# Reading a nanobody interface with a DUF3168 protein

The starting design is a 121-residue nanobody that sets all three CDR loops and a little framework against a DUF3168 domain-containing protein from Pseudomonadota.

Target sequence: MANPTFESIRLAIERRLATWDGVPVEYDGAPHCPALKAAIEAKQSWVRCTIQHTQSITAGIGSSPCVRRTGLVQFQVFTDRLKSSRPAALLADSLAAHFEYYQDGQFETQAASVQRIGDSDGWYMYLVSLPFRMG

Starting nanobody: DVQLVESGGGLVQPGGSLRLSCAASGFTISGKSMGWFRQAPGKEREFIGTILAVIDLPWYAVSEKGRFTISRDNSKNTLYLQMNSLRPEDTAVYYCARAYGGGLGGNVEYWGQGTLVTVSS

Co-folded model of the target and the binder:
Amino acid sequence: MANPTFESIRLAIERRLATWDGVPVEYDGAPHCPALKAAIEAKQSWVRCTIQHTQSITAGIGSSPCVRRTGLVQFQVFTDRLKSSRPAALLADSLAAHFEYYQDGQFETQAASVQRIGDSDGWYMYLVSLPFRMG
Amino acid sequence: DVQLVESGGGLVQPGGSLRLSCAASGFTISGKSMGWFRQAPGKEREFIGTILAVIDLPWYAVSEKGRFTISRDNSKNTLYLQMNSLRPEDTAVYYCARAYGGGLGGNVEYWGQGTLVTVSS
């Protein structure tokens, strides 16, 4: 078996996001989406997904060692600052529940952490982070 | 079986109002995001907006500028689209949908059959 690729990590995360019944998500590295940008300017809730890879490690013993890819998938949850912060908290809980301890082949996530970042530029922002490994 | 049945379409004059209904069966709409799309003659299907299950709030394509309102009645398992200040450009077949993630970009699980709205003198 070939070692896991960074593309396969991206695909596993995107597959899981495709079944999340929440708000629109701007994926990591995605081209600019004018329709989403326009809706964001109208202060409608949205999420940005960012994938942060960490150092890969050698896993296993033998002449053909396996590589384990590790990292953090992060979701910035944005909701209108002029309304209550409850929608952001609900979205953060929903993301955490959808992604915690998820397994898709060799892709696995761990417990979510949630941080309330407060507000900036008219948005409430929560940060949901999930450690992952692939391999 | 999941079914979505739209109703309330018809002929309406410019400046008029119309309320579309989408009766859902085979699932409970309170637990799923539900949305409205439309397809004008010769054009691709266009997202109008959704009501998001997680936060129980609507999310709209910006182009509608407050003329349309999405709501639901969970006791009747029915989604609504209230359309005001209608223009001839709003003439289209309107579709109800059950969709992940607000319905953008083809995340639709189920489509209704559609109901025709014609805005004309």

Numbering runs sequentially along each chain, with no antibody scheme, and residues are the nanobody's unless marked as the target's. Ser33 in CDR1, Leu52 in CDR2 and several CDR3 residues gather around the target loop from Trp20 to Pro24. Val54 and Ile55 lean on the target helix carrying Leu90 and Leu91, while Trp59, Tyr60 and Val62 meet the patch around target Ala39 and Gln44.

All structures and binding changes here are computed, and none is confirmed by measurement. Each variant is compared with the reference, the best design so far.

## CDR3 beside the target loop

Gly101 shares a backbone hydrogen bond with target Trp20. Would G101E favor binding? No, it is predicted to disfavor it strongly. The variant has no reliable pose, perhaps because glutamate crowds a close backbone approach and brings negative charge near target Asp21.

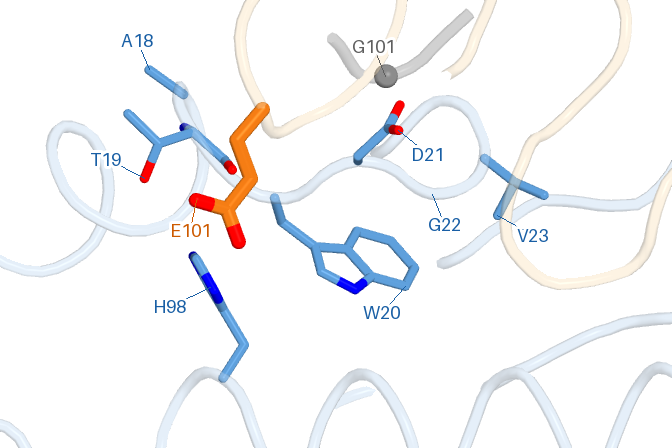
G101E on the earlier pose near target Trp20 and Asp21, with the old residue gray, the new one orange and target residues blue. Only one of the repeated predictions is pictured each time, with dashes for its possible hydrogen bonds; the description keeps to bonds found in a majority of the models.

Gly102 only grazes target Gly22. What does G102A do to complex formation? It is predicted to help, and this variant becomes the reference. Ala102 rests against target Trp20 and bonds to its backbone, suggesting that a methyl group adds packing and steadies the loop.

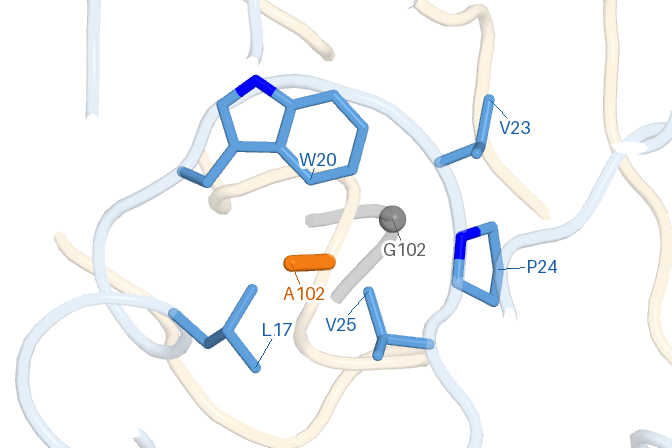
G102A near target Trp20, with the old binder laid onto the new pose.

## The CDRs around target Asp21 and Val23

Leu52 sits against target Val23. How should L52N fare? Binding is likely to be far poorer, and no dependable pose emerges. A polar amide is probably a poor partner for valine's hydrocarbon side chain.

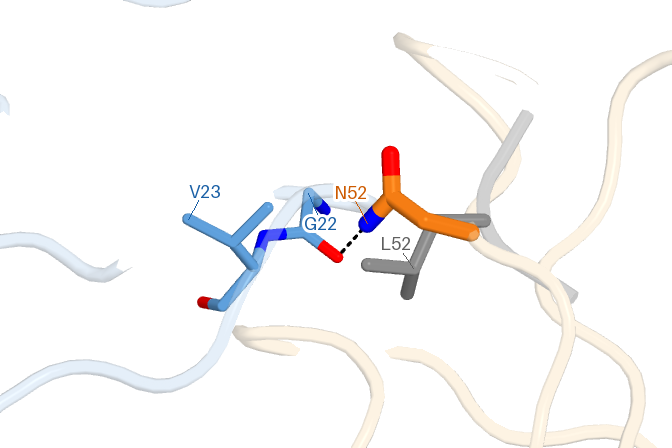
L52N beside target Gly22 and Val23.

Near that Leu52 contact, Val54 touches target Leu90, Leu91 and Ser94, and Ile55 touches target Pro87 and Leu91. Would L52I+V54A+I55V make a stronger or weaker binder? Much weaker, by prediction, with no settled pose. Trimming two neighbors may cost hydrophobic packing, but this variant cannot assign blame to any one mutation.

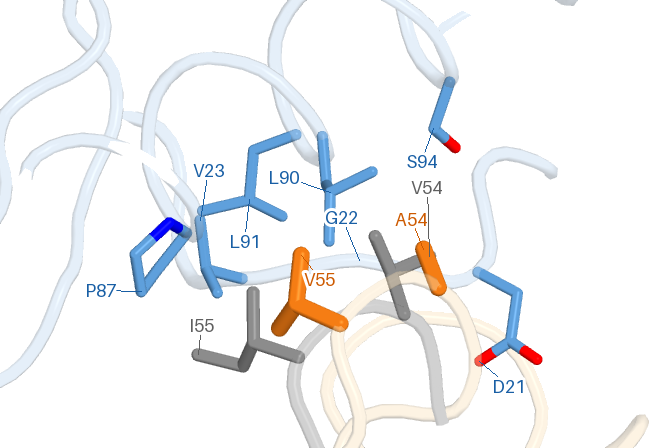
I55V and V54A near target Pro87, Leu90, Leu91 and Ser94.

Gly106 has no lasting contact with the target. Is it true that G106E would favor binding? No, predicted binding falls sharply and the pose is uncertain. Contacts do not explain this, though CDR3 may need glycine's flexibility here.

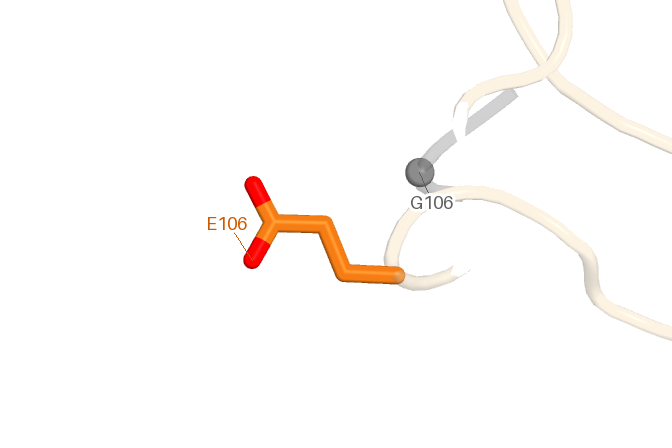
G106E, with no target residue close enough to draw.

Ala53 brushes target Asp21. How does A53G affect complex formation? It is predicted to make little difference, so the reference stays. Gly53 still brushes that aspartate. Ile55 gains target Leu90 while Gly101 and Ala102 lose backbone bonds, changes that may offset each other.

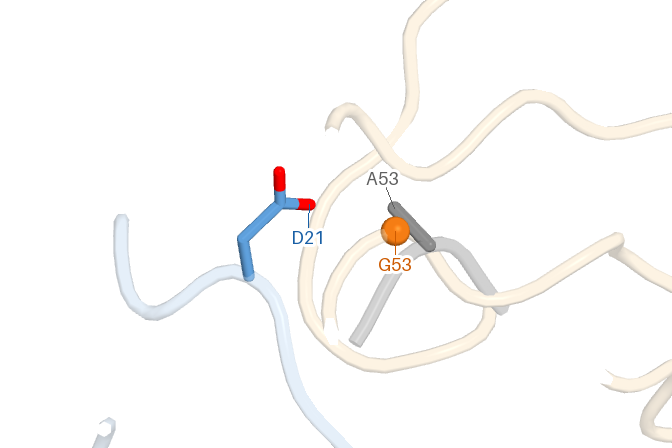
A53G beside target Asp21.

Ser33 and Gly101 hydrogen-bond to target Asp21, and Tyr100 lies along target Thr19, Trp20 and Asp21. What should we expect of S33M+Y100R+G101D? Binding is likely to be severely impaired. No reliable pose remains, plausibly because three partners of one aspartate change at once.

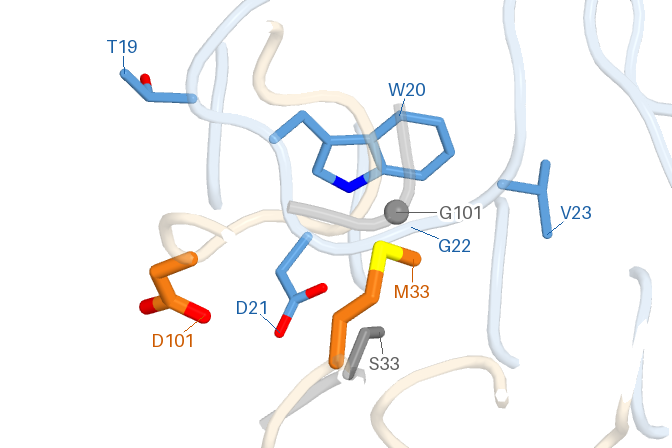
G101D and S33M on the earlier pose, near target Trp20 and Asp21.

Leu52 still leans on target Val23. Is the binder stronger or weaker with L52I alone? It is predicted to be stronger and becomes the reference. Ile52 touches both target Gly22 and Val23, so its earlier branching seems to fit this loop. Ile55, Leu57 and Ala102 pick up target Leu90, Pro87 and Pro24 respectively, although Ala102 lets go of target Trp20.

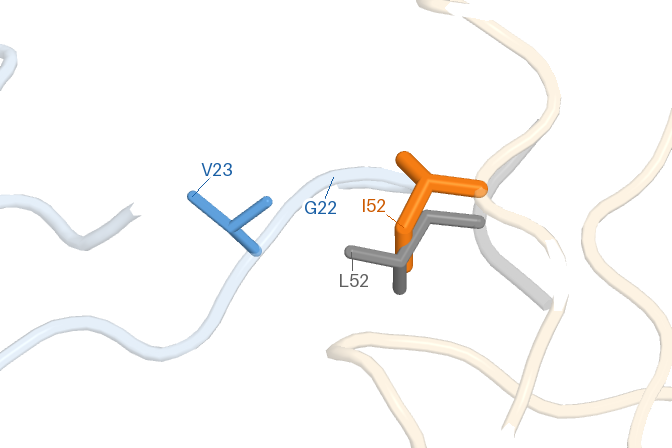
L52I beside target Gly22 and Val23.

Ala53 remains in slight contact with target Asp21. Would A53N favor binding? No, it is predicted to disfavor it. Asn53 gains no firmer hold and Ile55 loses target Leu90, hinting that the larger residue shifts CDR2.

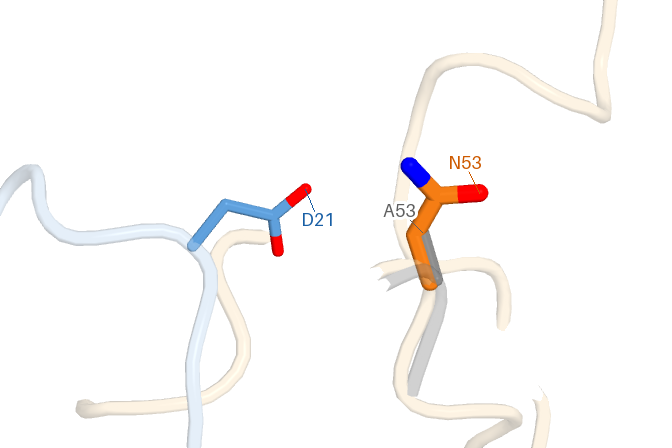
A53N beside target Asp21.

## Where CDR2 and CDR3 meet the loop and helices

Ala53 skims target Asp21, Leu57 touches target Pro87, and Gly103 has no regular partner. What does A53G+L57S+G103T do to complex formation? The prediction is favorable, and all three mutations join the reference. Gly53 and Val54 now bond backbone to backbone with target Asp21, Thr103 meets target Ala18, and Ser57 gives up the proline contact. The new bonds may outweigh that loss, but no mutation earns the credit alone.

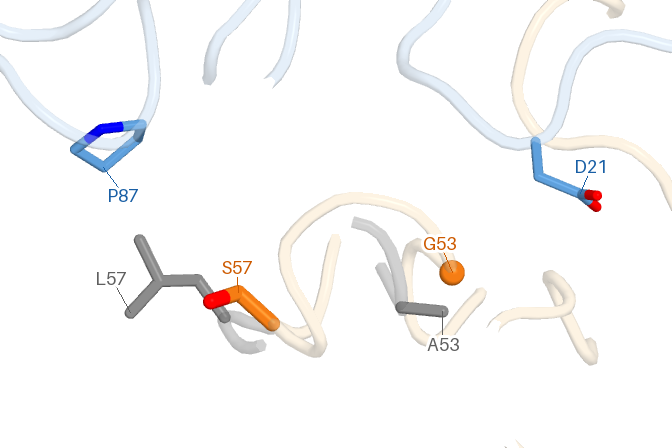
A53G and L57S with target Asp21 and Pro87.

Gly101 now lightly touches target Trp20 and Gly22 through Pro24. How should G101K compare with the reference? Binding is likely to be poorer. Lys101 reaches target Leu17, but Gly53 loses its bond to target Asp21 and Ser33 changes its grip. Making room for lysine may displace the other loops.

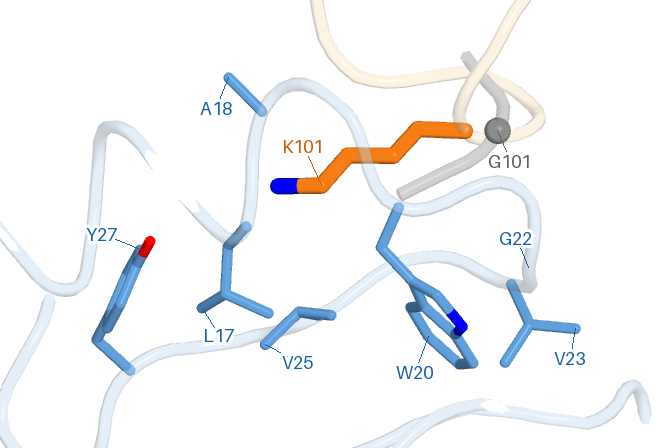
G101K near target Leu17, Trp20 and Val23.

Val54 bonds to the backbone of target Asp21 and nestles against that residue and target Leu90, Leu91 and Ser94. Would V54A bind more strongly or more weakly? Neither, by prediction, and the reference keeps valine. Ala54 loses the packing but retains the backbone bond, which may matter more.

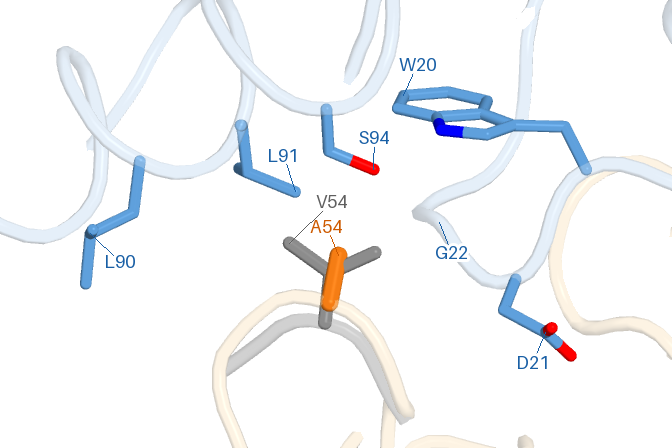
V54A with target Asp21, Leu90, Leu91 and Ser94.

Arg98 forms a salt bridge with target Asp21, Tyr100 covers target Ala18, Thr19 and Asp21, and Leu104 touches target Pro24. What is expected of R98Y+Y100N+L104F? Binding is likely to be much worse. Tyr98 and Phe104 find no stable partners, Asn100 only grazes target Asp21, and Gly53 loses its backbone bond. Lost charge pairing and lost packing probably both contribute.

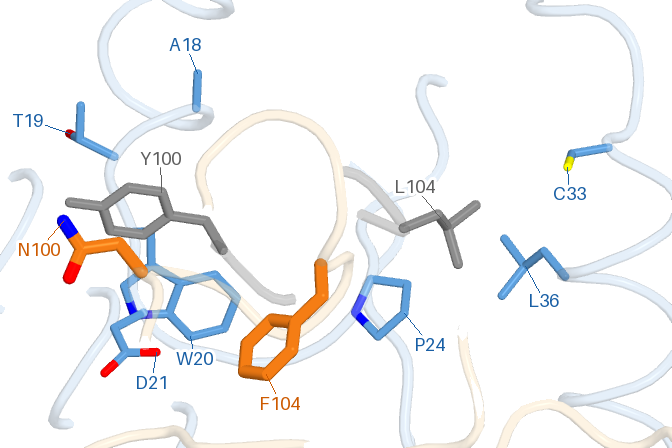
Y100N and L104F near target Ala18, Asp21 and Pro24.

Ser33 sits against target Asp21 and hydrogen-bonds with it. Would S33T favor binding? No, the predicted loss is large, with no trustworthy pose. Threonine keeps the hydroxyl, so its extra methyl may simply not fit.

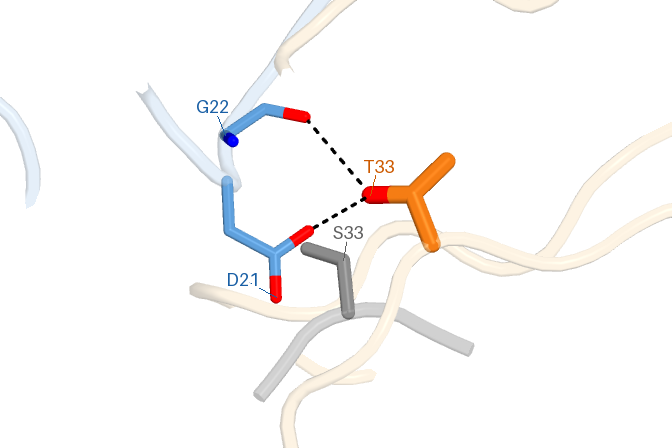
S33T beside target Asp21 and Gly22.

Thr103 rests on target Ala18. How does T103L affect complex formation? It is predicted to hinder it greatly. Leu103 holds no steady contact, and Gly53 and Val54 both lose their bonds to target Asp21, suggesting that the bulkier residue changes how the whole nanobody sits.

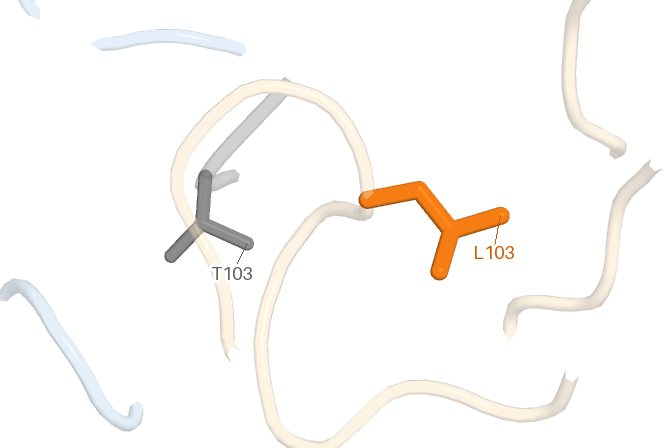
T103L with the old binder laid onto the new pose and no target residue close enough to draw.

## Along the target from Ala18 to Val25

Ile52 lies against target Gly22 and Val23. Does I52E give a stronger or weaker binder? The prediction is far weaker. Glu52 still touches target Val23, but Ile55 loses target Pro87 and Leu90. Burying a charge on this nonpolar spot probably costs more than new contacts at Val54 and Trp59 repay.

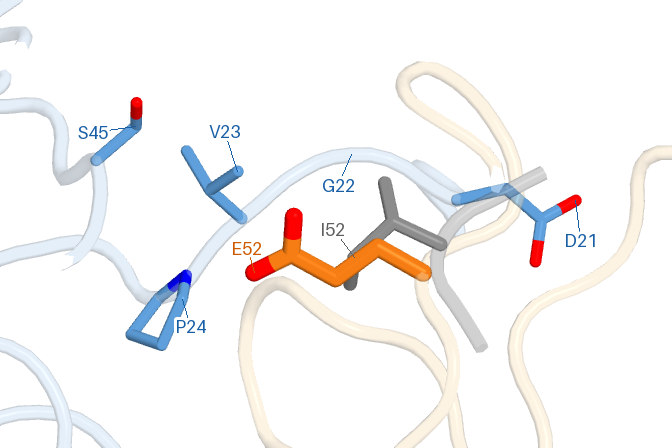
I52E near target Gly22, Val23 and Pro24.

Gly53 and Ala102 bond to the backbones of target Asp21 and Val25 respectively, while Ile55 touches target Pro87, Leu90 and Leu91. Would G53P+I55V+A102Y favor binding? No, modelled binding drops steeply and no clear pose emerges. Proline restricts the backbone and lacks an amide hydrogen, valine shortens the reach, and tyrosine adds bulk, so any of them could contribute.

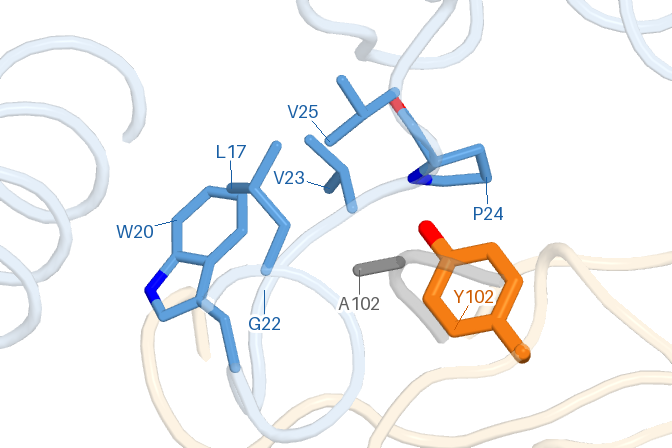
A102Y on the earlier pose, near target Trp20, Pro24 and Val25.

Ser33 and Gly53 hydrogen-bond to target Asp21, and Asn107 to the backbone of target Ala18. What does S33D+G53N+N107P do to complex formation? It is predicted to disfavor it heavily, leaving the pose unresolved. Asp33 may repel the target's aspartate, and the other mutations may distort their loops, but these effects cannot be separated.

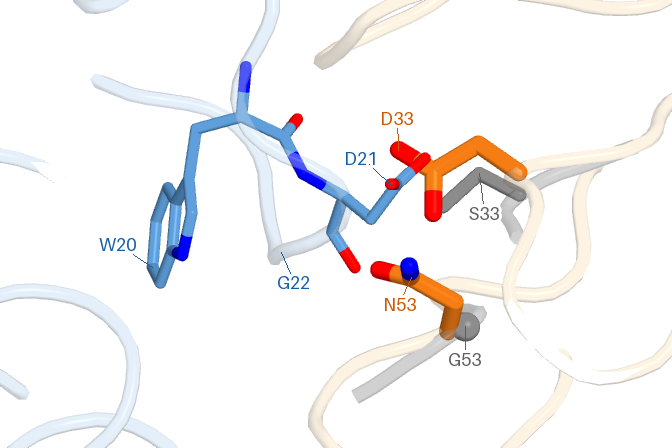
S33D and G53N on the earlier pose, near target Trp20, Asp21 and Gly22.

## The whole interface

The best design carries L52I+A53G+L57S+G102A+G103T and is predicted to bind far better than the start, with a confidently modelled interface.

Final nanobody: DVQLVESGGGLVQPGGSLRLSCAASGFTISGKSMGWFRQAPGKEREFIGTIIGVIDSPWYAVSEKGRFTISRDNSKNTLYLQMNSLRPEDTAVYYCARAYGATLGGNVEYWGQGTLVTVSS

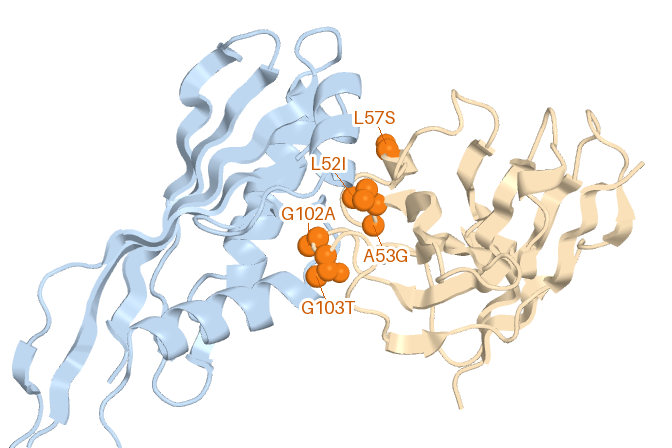
The final complex, with the target pale blue, the binder pale orange and side chains that differ from the start as orange spheres.

The predictions favor a binder that surrounds target Asp21, using a small serine at 33, backbone bonds from 53 and 54, a salt bridge from Arg98 and packing from Tyr100. Next door, target Gly22 and Val23 suit a branched hydrophobic residue at 52, with isoleucine the best of those tried.

Ile55 supplies nonpolar contact with the target helix, whereas position 54 accepts valine or alanine. Trp59, Tyr60 and Val62 extend the interface, though no variant tests them. In CDR3, the predictions favor compact residues: glycine at 101 and 106, alanine at 102 and threonine at 103.

They argue against polar or charged side chains at 52, extra bulk at 33, 53 or 103, and charged replacements for Gly101 or Gly106. Above all, they favor side chains that let the nanobody's backbone stay close to the target loop.